Scientist: The target is an SH3 domain-containing protein from an unclassified Scytonema, possibly just one domain of it: MLGCPQYDTWYVFKNHVDIQPETSGSIAEVLVINAPSGLNVREQADTSARELGKIPNGSKVYVYGEGKDNDGLRWIQVKSNNWVASNGWVATEYLKILSVR

The starting binder is a nanobody, numbered sequentially along its chain: QVQLVESGGGLVQAGGSLRLSCAASGRTSSLYTMAWFRQAPGKEREFVAAVFRSGNTNYADSVKGRFTISRDNAKNTVFLQMNSLKPEDTAVYYCAASDKGFIQEDDSLFDYWGQGTQVTVSS

Predicted structure:
Amino acid sequence: MLGCPQYDTWYVFKNHVDIQPETSGSIAEVLVINAPSGLNVREQADTSARELGKIPNGSKVYVYGEGKDNDGLRWIQVKSNNWVASNGWVATEYLKILSVR
Amino acid sequence: QVQLVESGGGLVQAGGSLRLSCAASGRTSSLYTMAWFRQAPGKEREFVAAVFRSGNTNYADSVKGRFTISRDNAKNTVFLQMNSLKPEDTAVYYCAASDKGFIQEDDSLFDYWGQGTQVTVSS
């Protein structure tokens, strides 16, 4: 069974005809694990794409948008953060969901 | 739709081995994470092991070094090789799958479930 949505955020939005999720916000907070050398952040959802930086193992970050398939991996976007100055792509198999927005 | 069917459970003496299988059918192209969970009588269902489409794996601490998860992507089948079995491994083992590809040890984040197969480890 899927978890419930966040109560306080959803409930304060109008609960009528079409309830839109926040379009520019993160979709989840995640923990980077199983990445002892750090998690590569790539310019594109592609294992050969330029590496923009690494997010250290054990870090919490937000992920955005819809996932993408490429190179046998599932990819999701991160936005600029303490370790990478621009938006980029990370492989989801190193991300543990902490909370869903 | 995705259906998951487990097999290979049974009775085994402590120290023994079993191999569980889980066959997926239906729309299997988006199954990025496949996993095993288990539920002992009177306990909550708990994570055992997961394998991603890439072949990367994740294990609960209680089974590391004894259990090995693997998958055959062409056959849409996941396996759990259980060695050095202990009485506390006695449980119903469930196959689960998700189309998200995140590390998911919380059973609420898995979309597809099998019916379960009983594993009993006698002392």

Colleague: All the structures and outcomes here are computed predictions that no measurement has verified.

Scientist: What does S108R do in the binder's CDR3?

Colleague: Ser108 has no lasting contact with the target, and the prediction is essentially unchanged. Arg108 finds no steady partner either. The pose shifts, bringing binder Tyr32 against target Leu73 and binder Lys100 against target Thr9 and Trp10, while binder Asn56 stops resting on target Glu93. The starting design remains the running best.

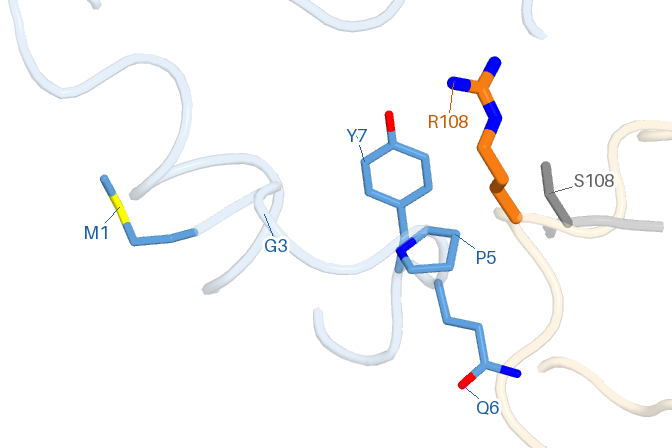
S108R, with the old side chain in gray, the new one in orange, and target residues including Pro5, Gln6 and Tyr7 in blue. In every panel, a dashed line is a polar contact in that particular model; the text follows the consensus of the predictions, so the two can differ.

Scientist: What about Y32T+S54W+N58V?

Colleague: In CDR1, Tyr32 hydrogen-bonds to target Asp69 and lies against it and Arg74. In CDR2, Ser54 hydrogen-bonds to target Glu93, and Asn58 grazes target Asn34. The variant comes out behind in the prediction, with no reliable placement on the target. Tryptophan may be too large for the serine's spot, but the three changes cannot be separated.

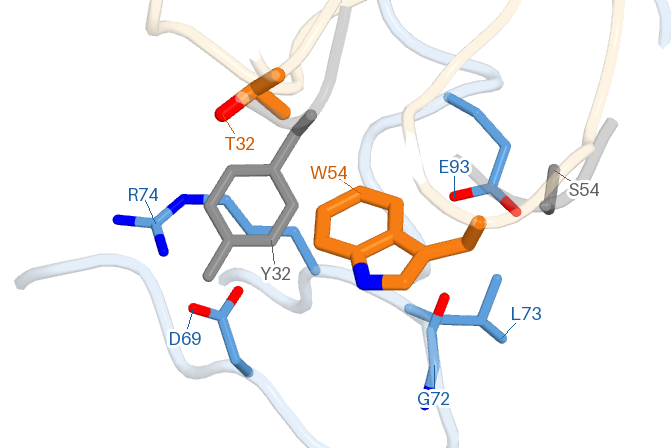
S54W and Y32T beside target Asp69, Arg74 and Glu93.

Scientist: And F52M+G101D+S108Y?

Colleague: Phe52 in CDR2 rests on target Glu93. In CDR3, the Gly101 backbone hydrogen-bonds to target Thr92 and the Glu93 backbone, while Ser108 has no steady partner. The predicted effect is negative, and the binding pose becomes uncertain. Aspartate might disturb the glycine's close backbone fit, though either other change could contribute.

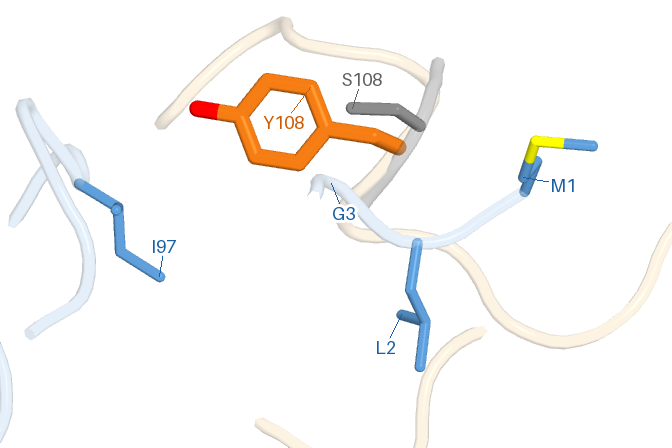
S108Y laid onto the earlier pose, with target Met1, Leu2, Gly3 and Ile97.

Scientist: How does N56W fare?

Colleague: Asn56 in CDR2 hydrogen-bonds to target Glu93 and Tyr94 and leans on the glutamate. Predicted affinity falls. No trustworthy pose emerges, so I can only infer that a bulky indole fits poorly at this polar spot.

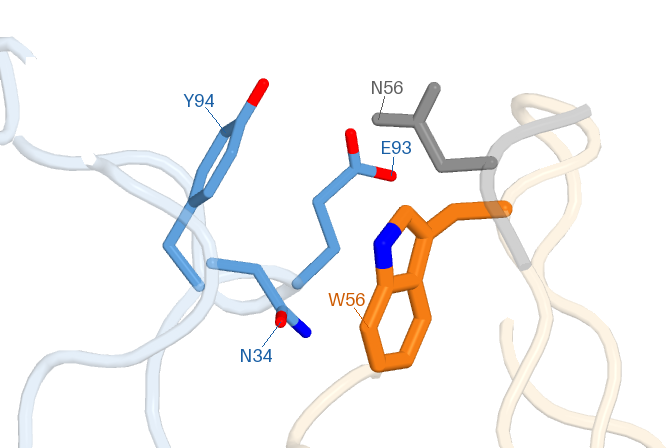
N56W near target Asn34, Glu93 and Tyr94.

Scientist: Y32I replaces the binder tyrosine that bonds to target Asp69 and lies against Arg74. What happens?

Colleague: It comes out about level in the prediction. Ile32 only brushes those residues. Binder Lys100 and Leu109 settle against target Trp10, with Leu109 leaving target Ile97. The tyrosine's contacts seem dispensable here, or perhaps the new ones compensate. Tyr32 stays.

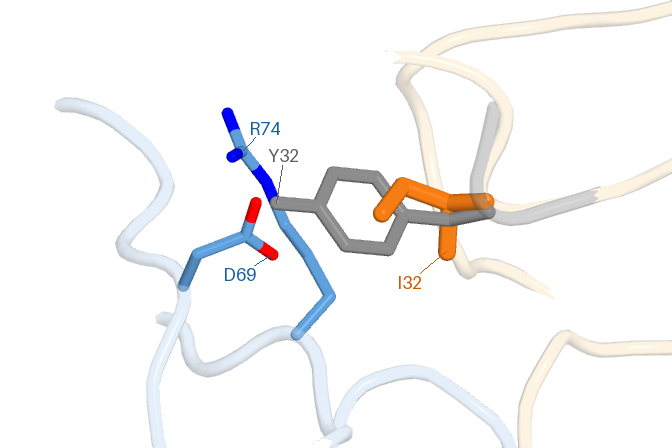
Y32I with target Asp69 and Arg74, the old binder laid onto the new pose.

Scientist: What about S54N, at the CDR2 serine that hydrogen-bonds to target Glu93?

Colleague: The predicted effect is negative, and the binder cannot be placed with confidence. Asparagine can also donate hydrogen bonds, so polarity alone seems insufficient. The serine's short reach may be what suits this spot.

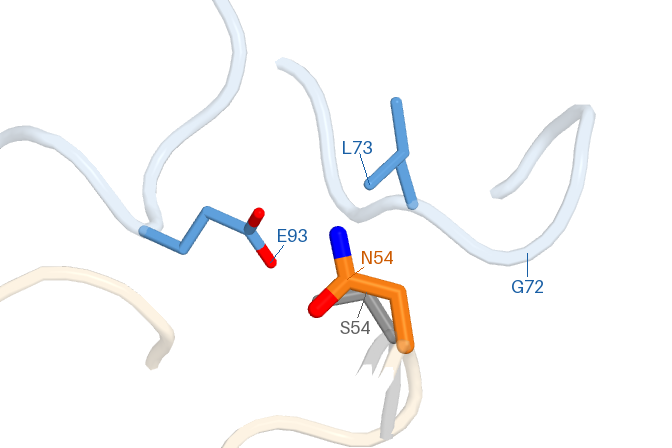
S54N laid onto the earlier pose, with target Gly72, Leu73 and Glu93.

Scientist: And L109M, where CDR3 rests against target Ile97?

Colleague: Predicted affinity hardly moves. Met109 makes only glancing contact with that isoleucine, which suggests the leucine's packing contributes little. The change is not kept.

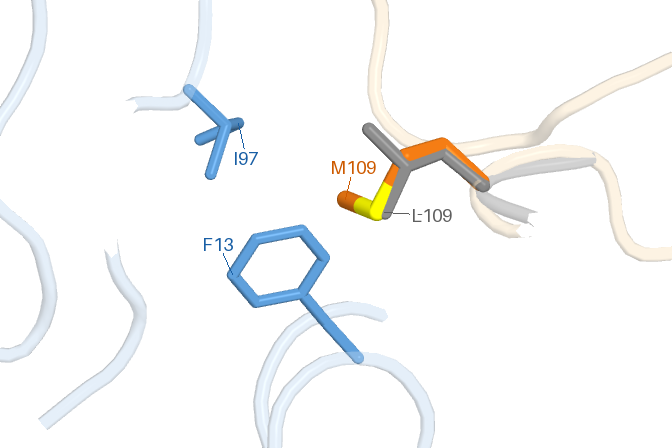
L109M with target Phe13 and Ile97, the old binder laid onto the new pose.

Scientist: What does I103E do?

Colleague: Ile103 in CDR3 nestles among target Ile33, Glu93, Tyr94, Leu95 and Lys96, and its backbone hydrogen-bonds to that of Leu95. This variant comes out behind in the prediction, without a dependable pose. Burying a carboxylate where a hydrophobic side chain sat is probably costly, even with target Lys96 nearby.

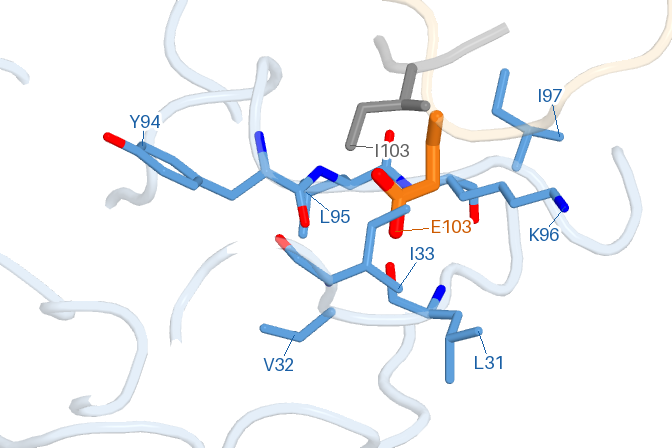
I103E laid onto the earlier pose, with target Ile33, Tyr94, Leu95 and Lys96.

Scientist: N56V returns to the binder asparagine that bonds to target Glu93 and Tyr94. How does valine do?

Colleague: Predicted affinity falls, and the pose is unresolved. Valine's side chain cannot make those bonds, and its branching near the backbone may strain the loop. Both valine and tryptophan suggest that hydrophobic bulk is unwelcome here.

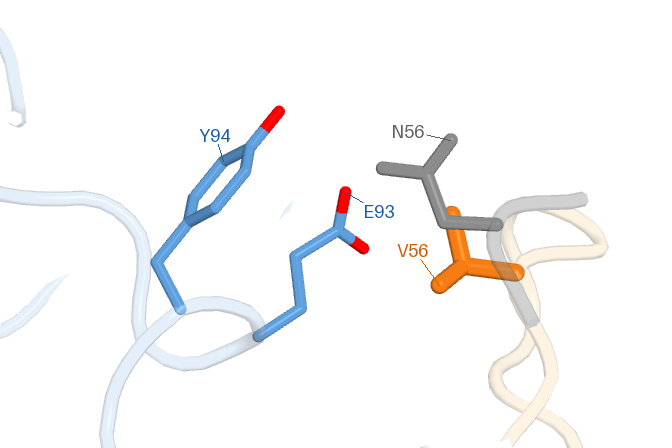
N56V beside target Glu93 and Tyr94.

Scientist: What about G101R, where the binder's backbone bonds to target Thr92 and Glu93?

Colleague: The predicted effect is negative, with no convincing arrangement of the complex. Glycine allows close approach and backbone angles that other residues resist, and arginine probably interferes with one or both.

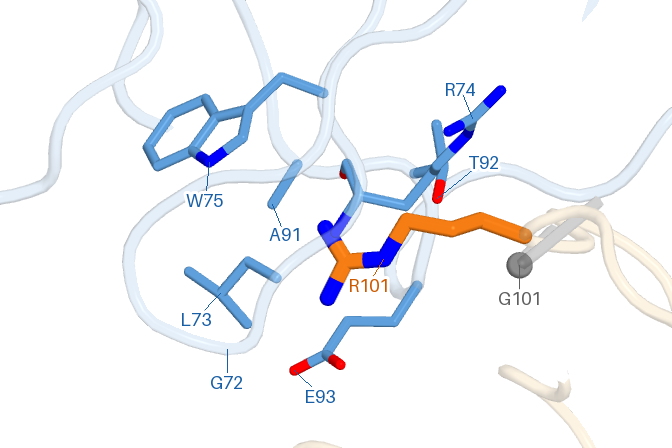
G101R laid onto the earlier pose, with target Arg74, Thr92 and Glu93.

Scientist: And K100I, at the CDR3 lysine that lightly touches target Arg74 and Thr92?

Colleague: Predicted affinity rises sharply, making this the running best. Ile100 itself only skims target Arg74, but the pose shifts. Binder Tyr32 leaves target Asp69, hydrogen-bonds to the Arg74 backbone and to Glu93, and lies against that glutamate. Binder Leu109 loses target Ile97. Removing a positive charge near the arginine may help, as may a nonpolar side chain, though the isoleucine's own contacts don't explain so large a gain.

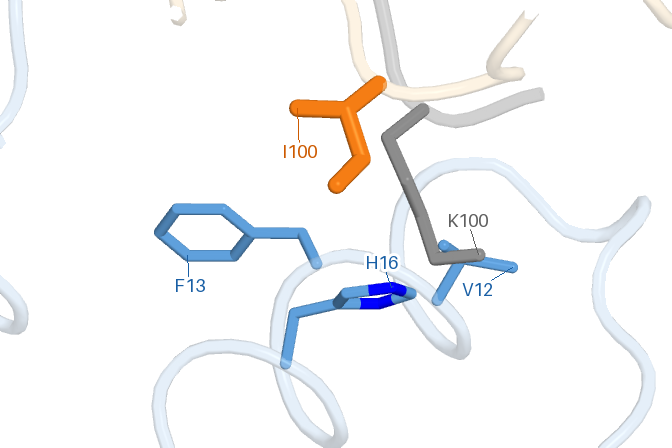
K100I with target Val12, Phe13 and His16, the old binder laid onto the new pose.

Scientist: With Ile100 carried forward, what does D99Y do?

Colleague: Asp99 in CDR3 holds target Arg74 through a salt bridge and a backbone hydrogen bond. The variant comes out behind in the prediction. Tyr99 has no stable contact, and binder Tyr32 drops its new interactions and returns to target Asp69. Losing the charge pair is the likely cause.

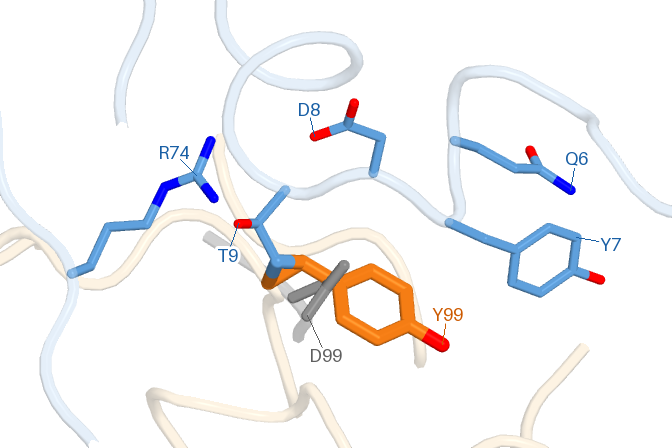
D99Y near target Tyr7, Asp8, Thr9 and Arg74.

Scientist: Binder Ile100 only skims target Arg74. What happens with I100S?

Colleague: Predicted affinity falls. Ser100 brushes target Arg74 and Thr92, binder Tyr32 again reverts to target Asp69, and binder Gln104 meets target Ile97. Serine also lacks the lysine's charge, so hydrophobic bulk probably accounts for part of isoleucine's advantage.

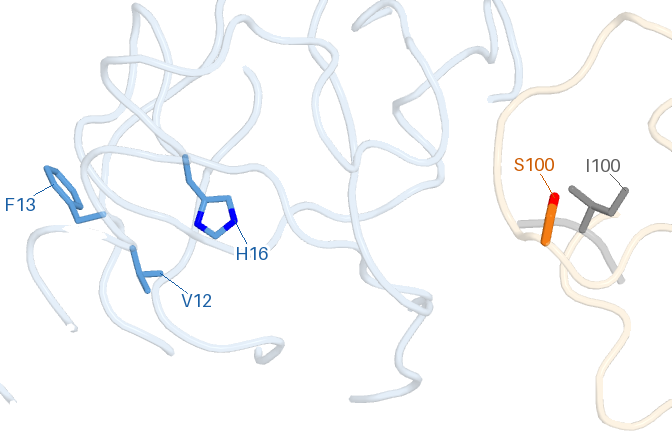
I100S with target Val12, Phe13 and His16.

Scientist: How about G101L, at the glycine whose backbone bonds to target Thr92 in the running best?

Colleague: The predicted effect is strongly negative, and no credible pose remains. With both a charged and a nonpolar replacement faring poorly on their own, the problem seems to be room or backbone shape.

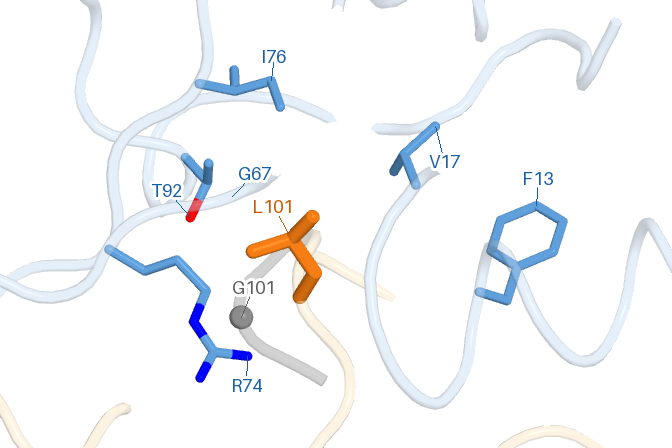
G101L among target Phe13, Arg74, Ile76 and Thr92.

Scientist: And L109D, now that this CDR3 leucine has no steady target contact?

Colleague: It comes out ahead in the prediction and becomes the running best. Asp109 has no lasting partner either, so the contacts don't explain the gain. A charged side chain may simply suit an exposed position better.

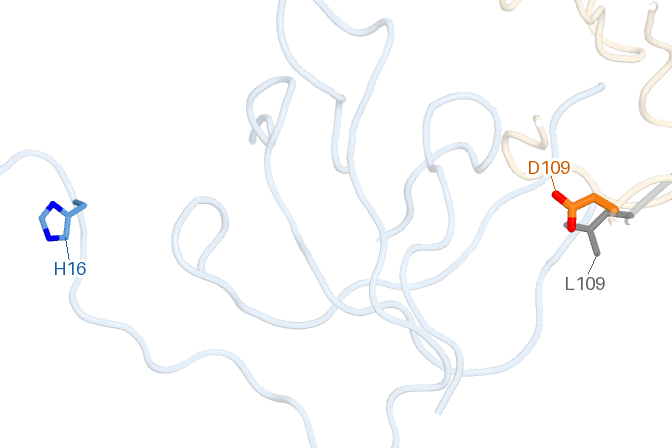
L109D with target His16.

Scientist: Keeping Ile100 and Asp109, what does F52Y do to the CDR2 ring resting on target Glu93?

Colleague: Predicted affinity falls steeply. Tyr52 still rests on that glutamate, so the contacts offer no clear explanation. Perhaps the added hydroxyl is crowded, or is shielded from water without gaining a partner.

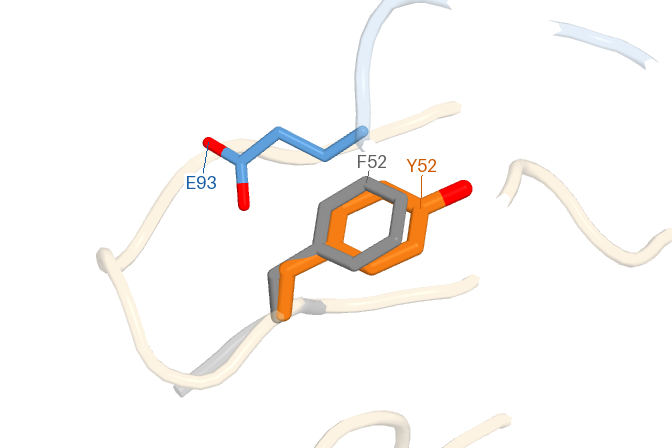
F52Y beside target Glu93, the old binder laid onto the new pose.

Scientist: What about R53E+N56G+I100F?

Colleague: In CDR2, Arg53 forms a salt bridge with target Asp69 but sits near the like-charged Arg74, and Asn56 leans on target Glu93. In CDR3, Ile100 skims target Arg74. The predicted effect is positive, and all three changes enter the running best.

Phe100 now lies against target Trp10 and Val12. Glu53 has no steady contact, Gly56 only grazes target Glu93, and binder Tyr32 loses its hydrogen bond to that glutamate. Aromatic packing and relief of charge repulsion may outweigh the losses, but no single change can be credited.

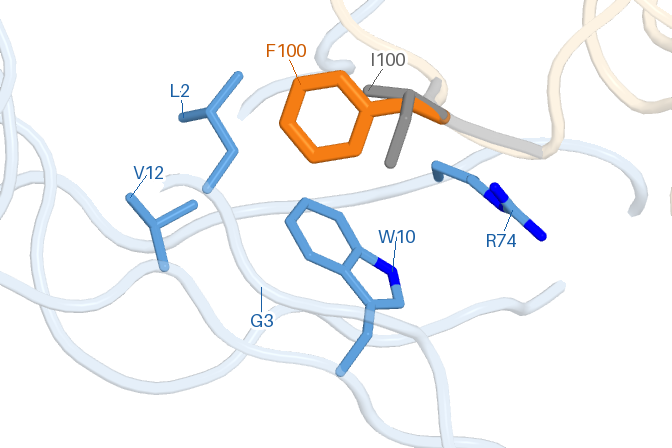
I100F with target Trp10, Val12 and Arg74, the old binder laid onto the new pose.

Scientist: On that background, how does S54T fare at the binder serine bonded to target Glu93?

Colleague: It comes out far behind in the prediction. Thr54 keeps the hydrogen bond and adds packing against target Leu73 and Glu93, so lost contacts are not the explanation. Taken with the asparagine result, it suggests that even a little extra bulk strains this spot.

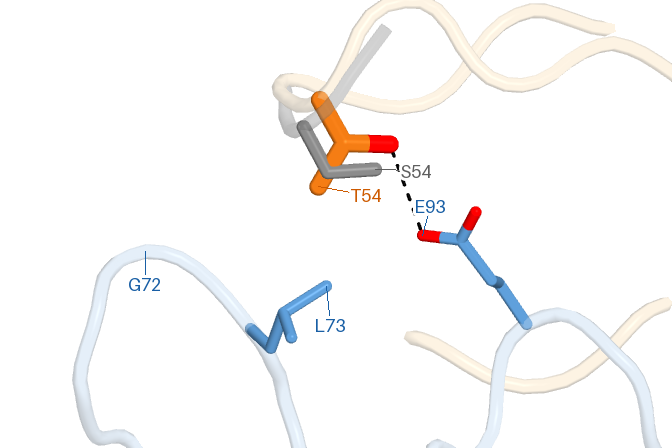
S54T beside target Gly72, Leu73 and Glu93.

Scientist: And Y32R+F102A+I103P?

Colleague: Binder Tyr32 now hydrogen-bonds to the target's Gly72 backbone and rests on Arg74. Phe102 in CDR3 sits among target Trp10, Ile76, Thr92, Leu95 and Ile97. Binder Ile103 contacts target Ile33 and Glu93 through Lys96, with its backbone bond to Leu95. Predicted affinity falls a long way, and the binder has no reliable placement. Alanine removes a large hydrophobic ring, proline cannot donate a backbone hydrogen bond, and arginine brings positive charge near target Arg74. Any of these could be responsible.

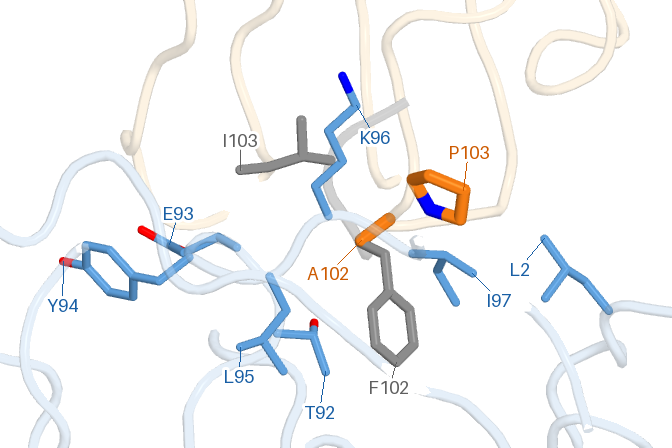
F102A and I103P laid onto the earlier pose, with target Thr92 through Ile97.

Scientist: Which design is best overall?

Colleague: The one carrying R53E+N56G+K100F+L109D, which comes out far ahead of the start in the prediction and has a confidently modelled interface: QVQLVESGGGLVQAGGSLRLSCAASGRTSSLYTMAWFRQAPGKEREFVAAVFESGGTNYADSVKGRFTISRDNAKNTVFLQMNSLKPEDTAVYYCAASDFGFIQEDDSDFDYWGQGTQVTVSS

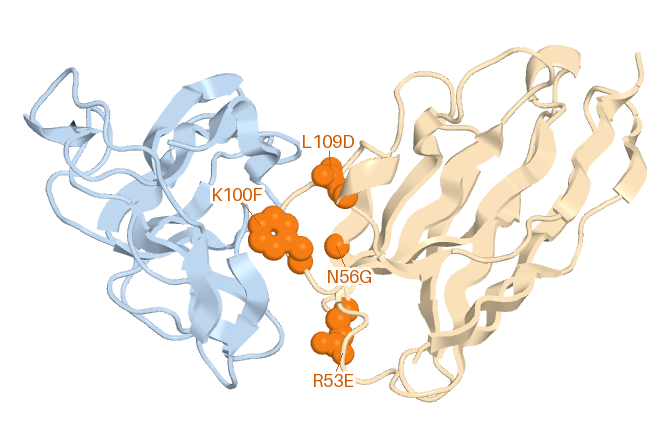
The whole final complex, with the target in pale blue, the binder in pale orange, and side chains that differ from the start as orange spheres.

Scientist: What does this target want from a binder?

Colleague: The predictions favor a CDR3 that combines backbone hydrogen bonds with hydrophobic packing. Binder Gly101 and Ile103 bond along target Thr92, Glu93 and Leu95, while binder Phe102 and Ile103 cover the surrounding nonpolar surface. They also favor a hydrophobic residue at binder position 100, where phenylalanine reaches target Trp10 and Val12, and an acidic one at 99 to pair with target Arg74. Aspartate is preferred to leucine at binder position 109, despite making no steady contact.

In CDR2, they favor Phe52 and a small Ser54 against target Glu93, and accept Glu53 and Gly56 alongside Phe100. Binder Tyr32 rests on target Arg74, but its partners vary and it appears less critical. Binder Glu105 pairs with target Lys96, and binder Asn58 bonds to target Asn34, though no variant isolates either contribution.

The changes to avoid in the binder, by these predictions, are replacing Gly101, putting an acidic residue at 103, adding hydrophobic bulk at 56, and enlarging Phe52 or Ser54, even by a single hydroxyl or methyl group.